Biochemist: The target is a ketosteroid isomerase-related protein from Actinomycetes: MRDDVGMHPNEELIHRFYAALNDQDAETMGACYSDAATFTDPAFGRLTAAEVRGMWSMLLGRARDLRADVSGVRADDDTGAAHWDAHYLFGAHRVHNSIDASFRFRDGLIVEHEDVFDWPRWAGQALGLAGRLLGRTSYLHEKARSTARQQLDAYLASH

The starting nanobody, numbered sequentially along its chain, is: QVQLQESGGGLVQPGGSLRLSCAASGSLFDGDILGWYRQDPGKGRELVALITGDGSALYAGSVKGRFTISRDNAKNTVYLEMSSLKPEDTAVYYCNALRFEDFLDLKEFWGQGTQVTVSS

Predicted starting complex, target first:
Amino acid sequence: MRDDVGMHPNEELIHRFYAALNDQDAETMGACYSDAATFTDPAFGRLTAAEVRGMWSMLLGRARDLRADVSGVRADDDTGAAHWDAHYLFGAHRVHNSIDASFRFRDGLIVEHEDVFDWPRWAGQALGLAGRLLGRTSYLHEKARSTARQQLDAYLASH
Amino acid sequence: QVQLQESGGGLVQPGGSLRLSCAASGSLFDGDILGWYRQDPGKGRELVALITGDGSALYAGSVKGRFTISRDNAKNTVYLEMSSLKPEDTAVYYCNALRFEDFLDLKEFWGQGTQVTVSS
């Protein structure tokens, strides 16, 4: 049961988005986006609405022990923000990613979504020895990004 | 599956030179990150050198100017040319390959190691 007295509808949308993430419900997450939405983060770069819906479906289908602790949710008619701490297994490696999210809205849907996090810190946790040694280099970042893009493209082609 | 086998270790006097080789089975190259690490008894394994798929190399500070990493795509082999060897270079040297299987999984492959001993 939600008490929506005094909560902006776009703030409720952000809460629904992260609740769906914790329920591993990529379809509900995808429905929070406008068909015209864009998404950006350090790992995937810039994605269209179809691509970001696919990304969440792919990631949640592979996630192990995922928990998102969301805080600082704020929104008005135009913009929103949240902080979230993602905890999960990436292969054999335990990851804690500290993420600042920002949103723009139109007609009660997300039209822009940006996640910002410390890429070298993430790489050092997630990518083993390579991440600890090369995480600050553009080489590893670009290689990881191109690998992520390739996997997403393959996922979208088969789904 | 990648199996790595090192060779070329041995006993050498200070100031001497050695060339380590690491032969890989199967498809290894193009995009794999190859490297050499070393380990003293009772201590952790430390980086000596890495070489990326585009040929860029990274060296530990203690070996810069004395060691050179290279790869030979035709022979599926990575090399470590060691010169001006010092007693502190004594260690077991391990070959390593790092490969993205997908963006959520980085595989590490290790050889069995080869002993390098620098002693007068």

Structural biologist: Every structure and effect on binding here is computationally predicted, not measured.

Biochemist: What does L98Q do in the binder's CDR3?

Structural biologist: L98 rests against target A130. The predicted effect is positive, making this the working design. Glutamine keeps that contact, adds target L129 and hydrogen-bonds to the A130 backbone, probably helping through a polar anchor that leucine cannot provide.

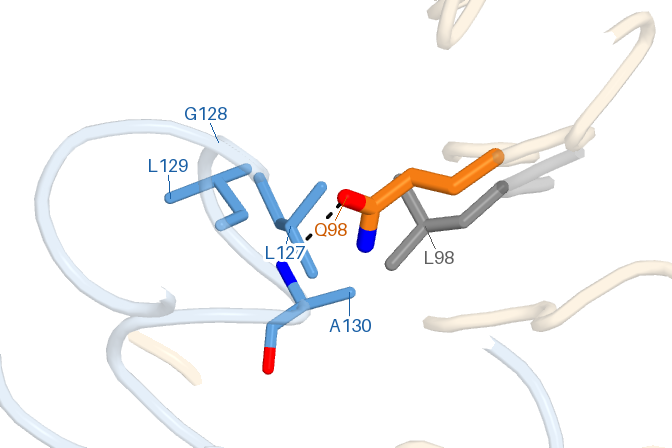
L98Q beside target L129 and A130, with the old side chain gray, the new orange and target residues blue. Only one of the repeated predictions is pictured each time, with dashes for its possible hydrogen bonds; some don't hold up in repeat predictions, and the text doesn't count them.

Biochemist: And F103P, in the same loop?

Structural biologist: F103 sits among target F44, W122, T147 and A148. The variant underperforms badly in silico. No reliable pose emerges; this loop arrangement may depend on the large ring.

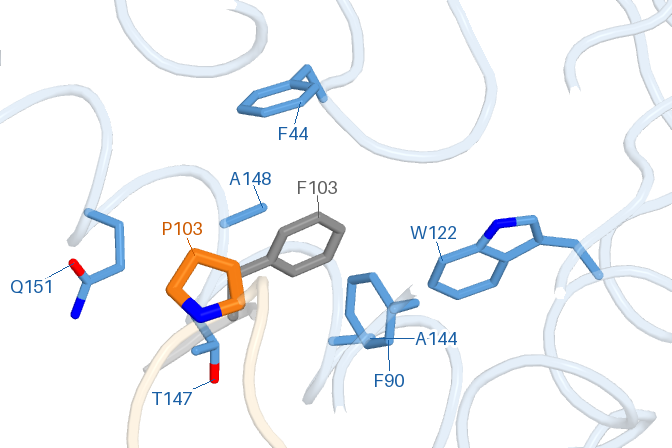
F103P near target F44, W122 and A148.

Biochemist: What about D54N/F103P?

Structural biologist: D54, in CDR2, leans on target Y139, while F103 fills the hydrophobic site around target F44. The predicted effect is strongly negative. The binder cannot be placed confidently, which proline alone could explain.

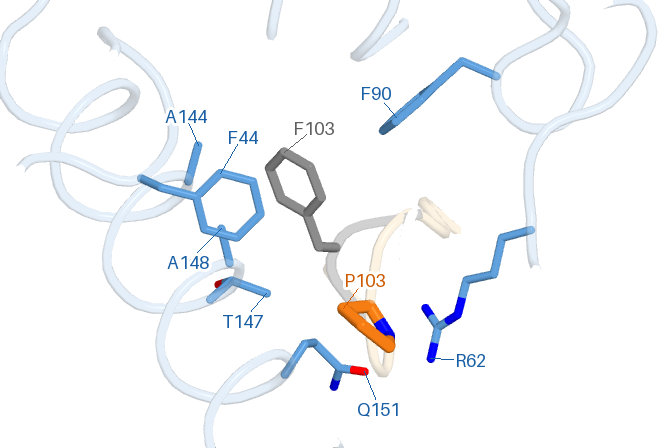
F103P near target F44 and A148, with the variant overlaid on the earlier pose.

Biochemist: How does L58R/F100I fare?

Structural biologist: CDR2's L58 grazes target L133 and L134; CDR3's F100 contacts target L127, L140 and K143. The pair greatly underperforms in silico. Without a dependable pose, contacts cannot show which mutation is responsible.

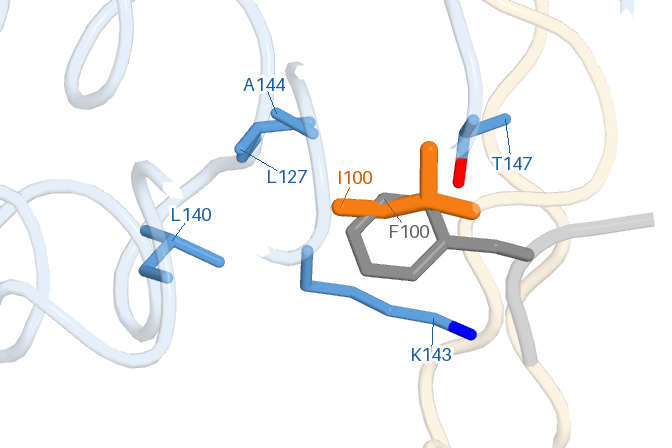
F100I near target L127, L140 and K143.

Biochemist: And D54N/F100I/E101L?

Structural biologist: D54 meets target Y139, F100 spans target L127, L140 and K143, and E101 has no steady partner. The predicted effect is sharply negative. In a shifted pose, N54 hydrogen-bonds to target Y139, L101 skims target T147 and Q151, and I100 retains only L127. Thinner packing may contribute, as may Q98 losing its bond to target A130, although it gains one to L127.

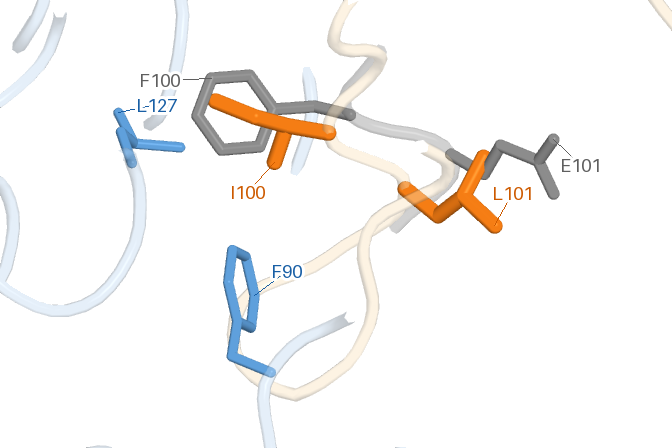
F100I/E101L near target F90 and L127, with the old binder overlaid on the new pose.

Biochemist: What does F100I do alone?

Structural biologist: It removes the ring lying against target L127, L140 and K143, and underperforms severely in silico. There is no trustworthy pose. Isoleucine may be too short to bridge those residues in this arrangement.

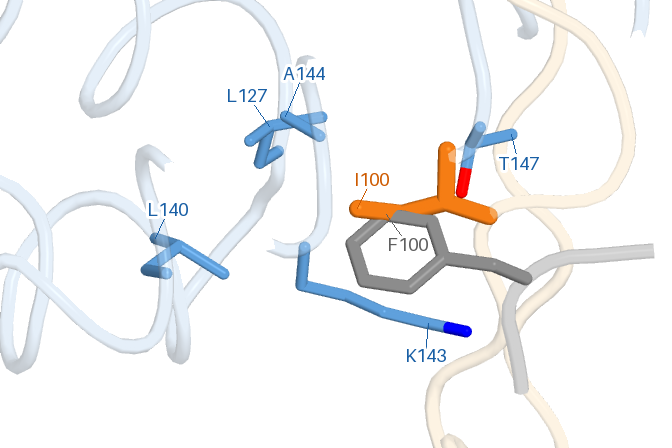
F100I beside target L127, L140 and K143.

Biochemist: What about F103V?

Structural biologist: The ring being replaced touches target F44, W122, T147 and A148. The predicted effect is large and negative. Valine meets target M58, A148 and Q151 but misses both aromatics, apparently lacking the reach.

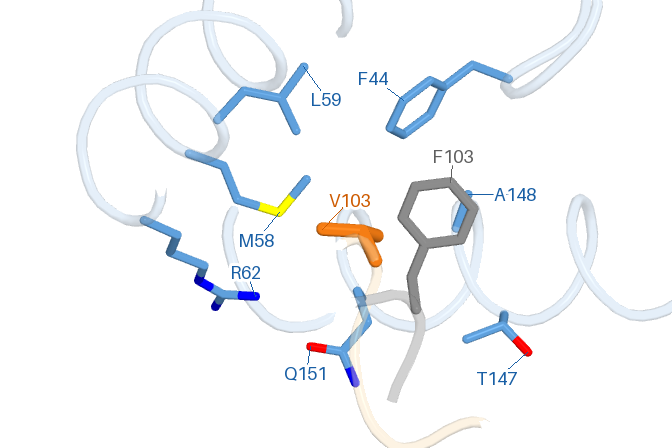
F103V among target F44, M58, A148 and Q151.

Biochemist: And F103P/L106G?

Structural biologist: F103 occupies that same site, and CDR3's L106 contacts target L127. This variant outperforms in silico and becomes the working design. The pose shifts: P103 nestles against target A43 and F44, with a backbone hydrogen bond to target Y88, while G106 brushes target F90 and G91. Since proline alone was harmful, glycine probably lets the loop rearrange around its rigid ring.

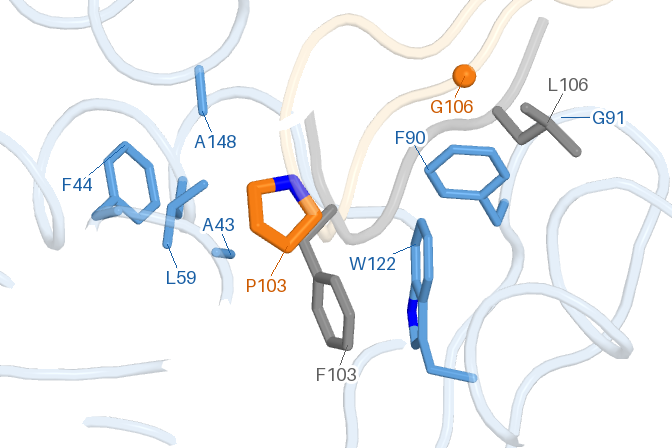
F103P/L106G near target A43, F44 and F90, with the old binder overlaid on the new pose.

Biochemist: What does F100I do on this background?

Structural biologist: F100 now lies among target F90, W122, A144, T147 and A148. The predicted effect is positive, and the mutation is kept. Isoleucine contacts target F90, W122, L127 and A144, and binder Q98 gains a hydrogen bond to the L127 backbone. The shift seems to have moved position 100 into a pocket suiting a compact, branched side chain.

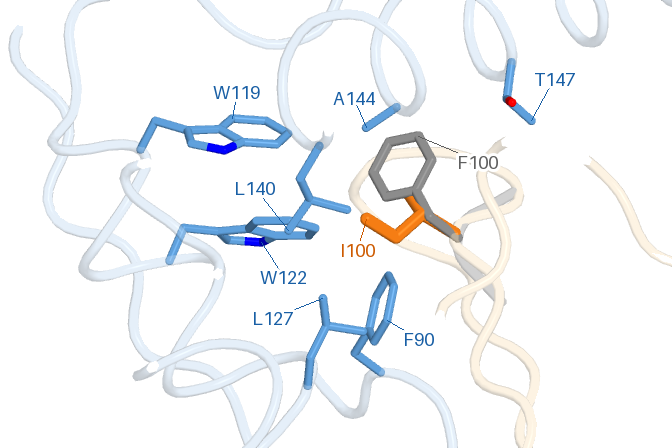
F100I among target F90, W122, L127 and A144.

Biochemist: How about L50P/D54M/G106Q?

Structural biologist: CDR2's L50 covers target A130 and L134, D54 hydrogen-bonds to target Y139, and G106 skims target F90 and G91. In silico, the variant underperforms heavily. It binds in a different pose, with P50 on target L129 and L133, M54 unengaged, and Q106 touching target F90 and bonding to the A126 backbone. Proline may distort its strand, but the three effects cannot be separated.

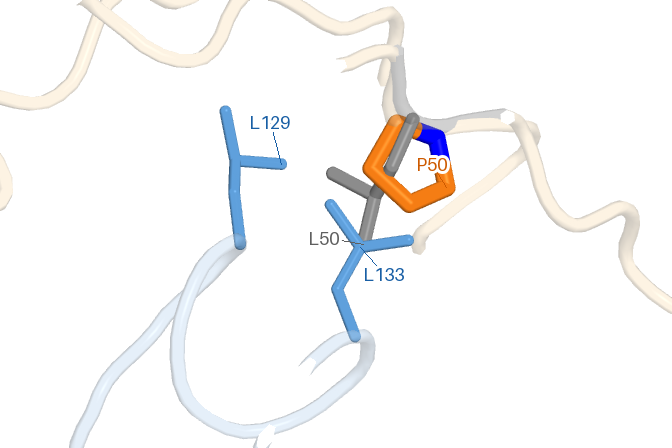
L50P near target L129 and L133, with the old binder overlaid on the new pose.

Biochemist: And G53L/I100N?

Structural biologist: G53, in CDR2, lightly touches target Y139; I100 fills the pocket by target F90 and W122. The predicted effect is strongly negative. No convincing pose appears. Burying a polar amide there is plausibly costly, though leucine could also strain CDR2.

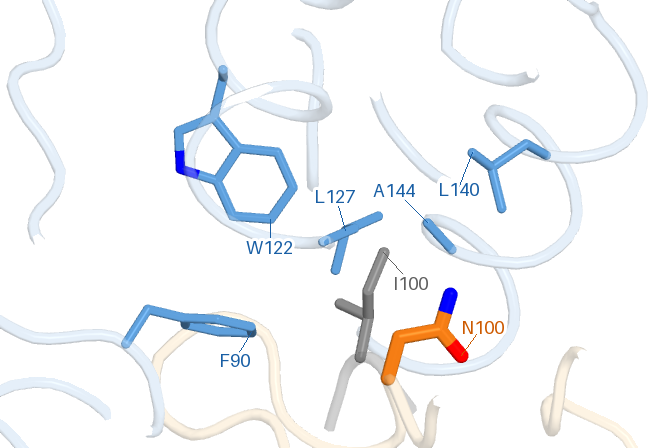
I100N among target F90, W122 and L127.

Biochemist: What happens with I100F/E101S/G106L?

Structural biologist: I100 occupies that pocket, E101 hydrogen-bonds to target Q151, and G106 grazes target F90 and G91. This underperforms by a wide margin in silico. The pose shifts, putting F100 on target L140, K143 and A144 and L106 on target L127, while S101 hardly reaches Q151. Restoring both larger residues probably favors the earlier arrangement, which suited P103 poorly.

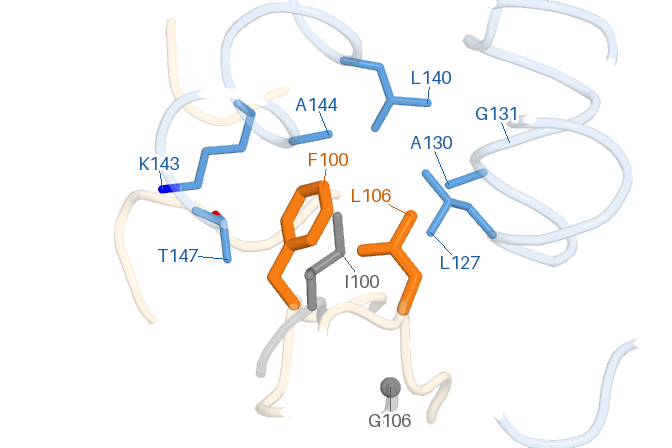
I100F/G106L near target L127, L140 and K143, with the old binder overlaid on the new pose.

Biochemist: And L58R/E101L/D102T?

Structural biologist: L58 contacts target L133 and L134, and E101 bonds to target Q151. D102 touches target M58 and L59 and forms a salt bridge with target R62. The predicted effect is positive, so all three join the working design. R58 keeps L134, L101 lies against Q151 and makes a backbone-to-backbone hydrogen bond with target A148, and T102 meets L59 and Q151. Binder P103 also gains a backbone bond to target W122. Better loop seating may outweigh the lost salt bridge, though no single mutation can be credited.

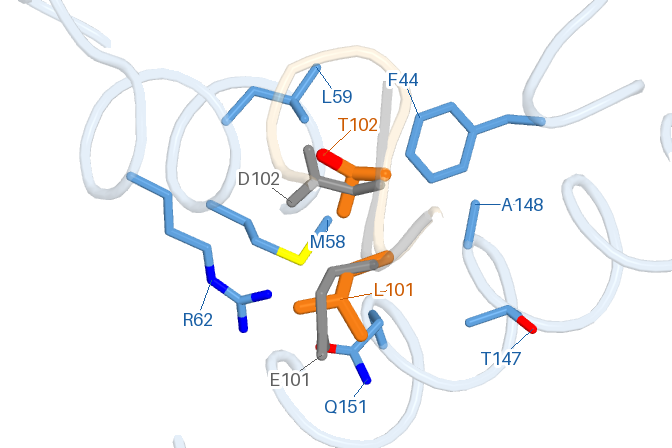
E101L/D102T near target L59, R62, A148 and Q151.

Biochemist: What about D105G?

Structural biologist: This CDR3 aspartate only brushes target R62 and F90. The variant underperforms markedly in silico. Glycine still grazes F90, and binder R58 gains a bond to target L133, but CDR1 loses contacts with target A130, K143 and T147. Local contacts explain little; perhaps the loop becomes too flexible.

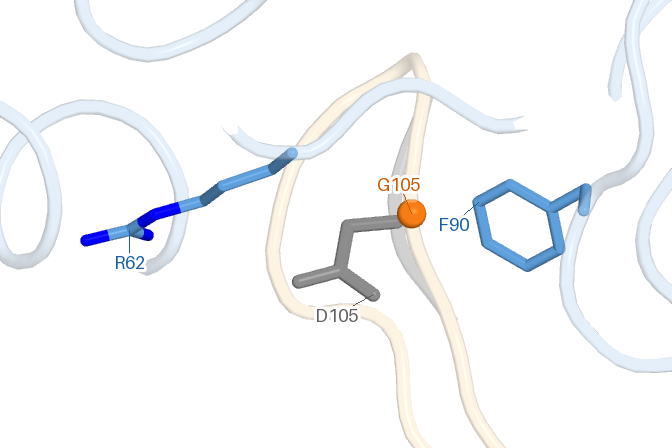
D105G beside target R62 and F90.

Biochemist: And R99K/G106Y?

Structural biologist: Both CDR3 residues skim target F90, and G106 also target G91. The predicted effect is strongly negative. Tyrosine contacts target F90, H93 and L127, but K99 sits near target K143, which loses its salt bridge to binder D30. Charge repulsion, the loss of glycine's flexibility, or both could be responsible.

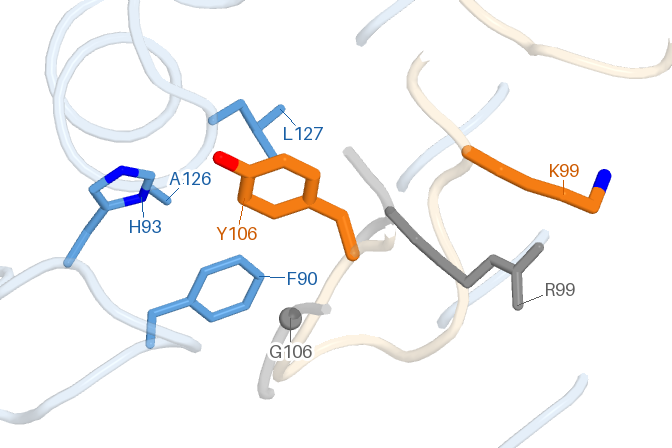
R99K/G106Y near target F90, H93 and L127.

Biochemist: Which design is best overall?

Structural biologist: The one carrying L58R/L98Q/F100I/E101L/D102T/F103P/L106G, which has a confidently modelled interface and far outperforms the start in silico: QVQLQESGGGLVQPGGSLRLSCAASGSLFDGDILGWYRQDPGKGRELVALITGDGSARYAGSVKGRFTISRDNAKNTVYLEMSSLKPEDTAVYYCNAQRILTPLDGKEFWGQGTQVTVSS

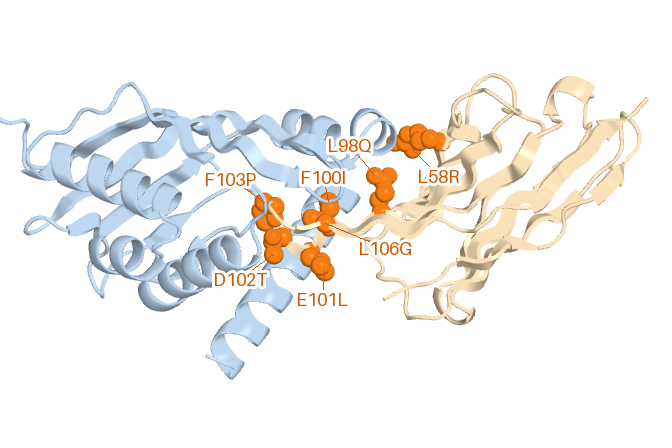
The final complex, with the target pale blue, the binder pale orange and mutated side chains as orange spheres.

Biochemist: So what does this target want from a binder?

Structural biologist: The predictions favor hydrophobic packing secured by hydrogen bonds involving the backbone. In CDR3, that means glutamine at 98 reaching the target's L127 backbone, compact, nonpolar I100 against target F90 and W122, and P103 against target A43 and F44, paired with glycine at 106. Uncharged L101 and T102 meet target Q151, and L104 covers target L59, L66 and Y88. Elsewhere, nonpolar I33 and L50 cover target A130 and L134, T52 and D54 hold target Y139, and acidic D30 pairs with target K143.

They disfavor glycine at binder position 105 and, with leucine still at 106, shrinking F100 or F103. Polar 100, proline at 50, lysine at 99 and larger residues at 106 also look risky, though that evidence comes largely from combined mutations. Above all, they favor choosing CDR3 residues together, because a side chain that suits one loop arrangement can fail in another.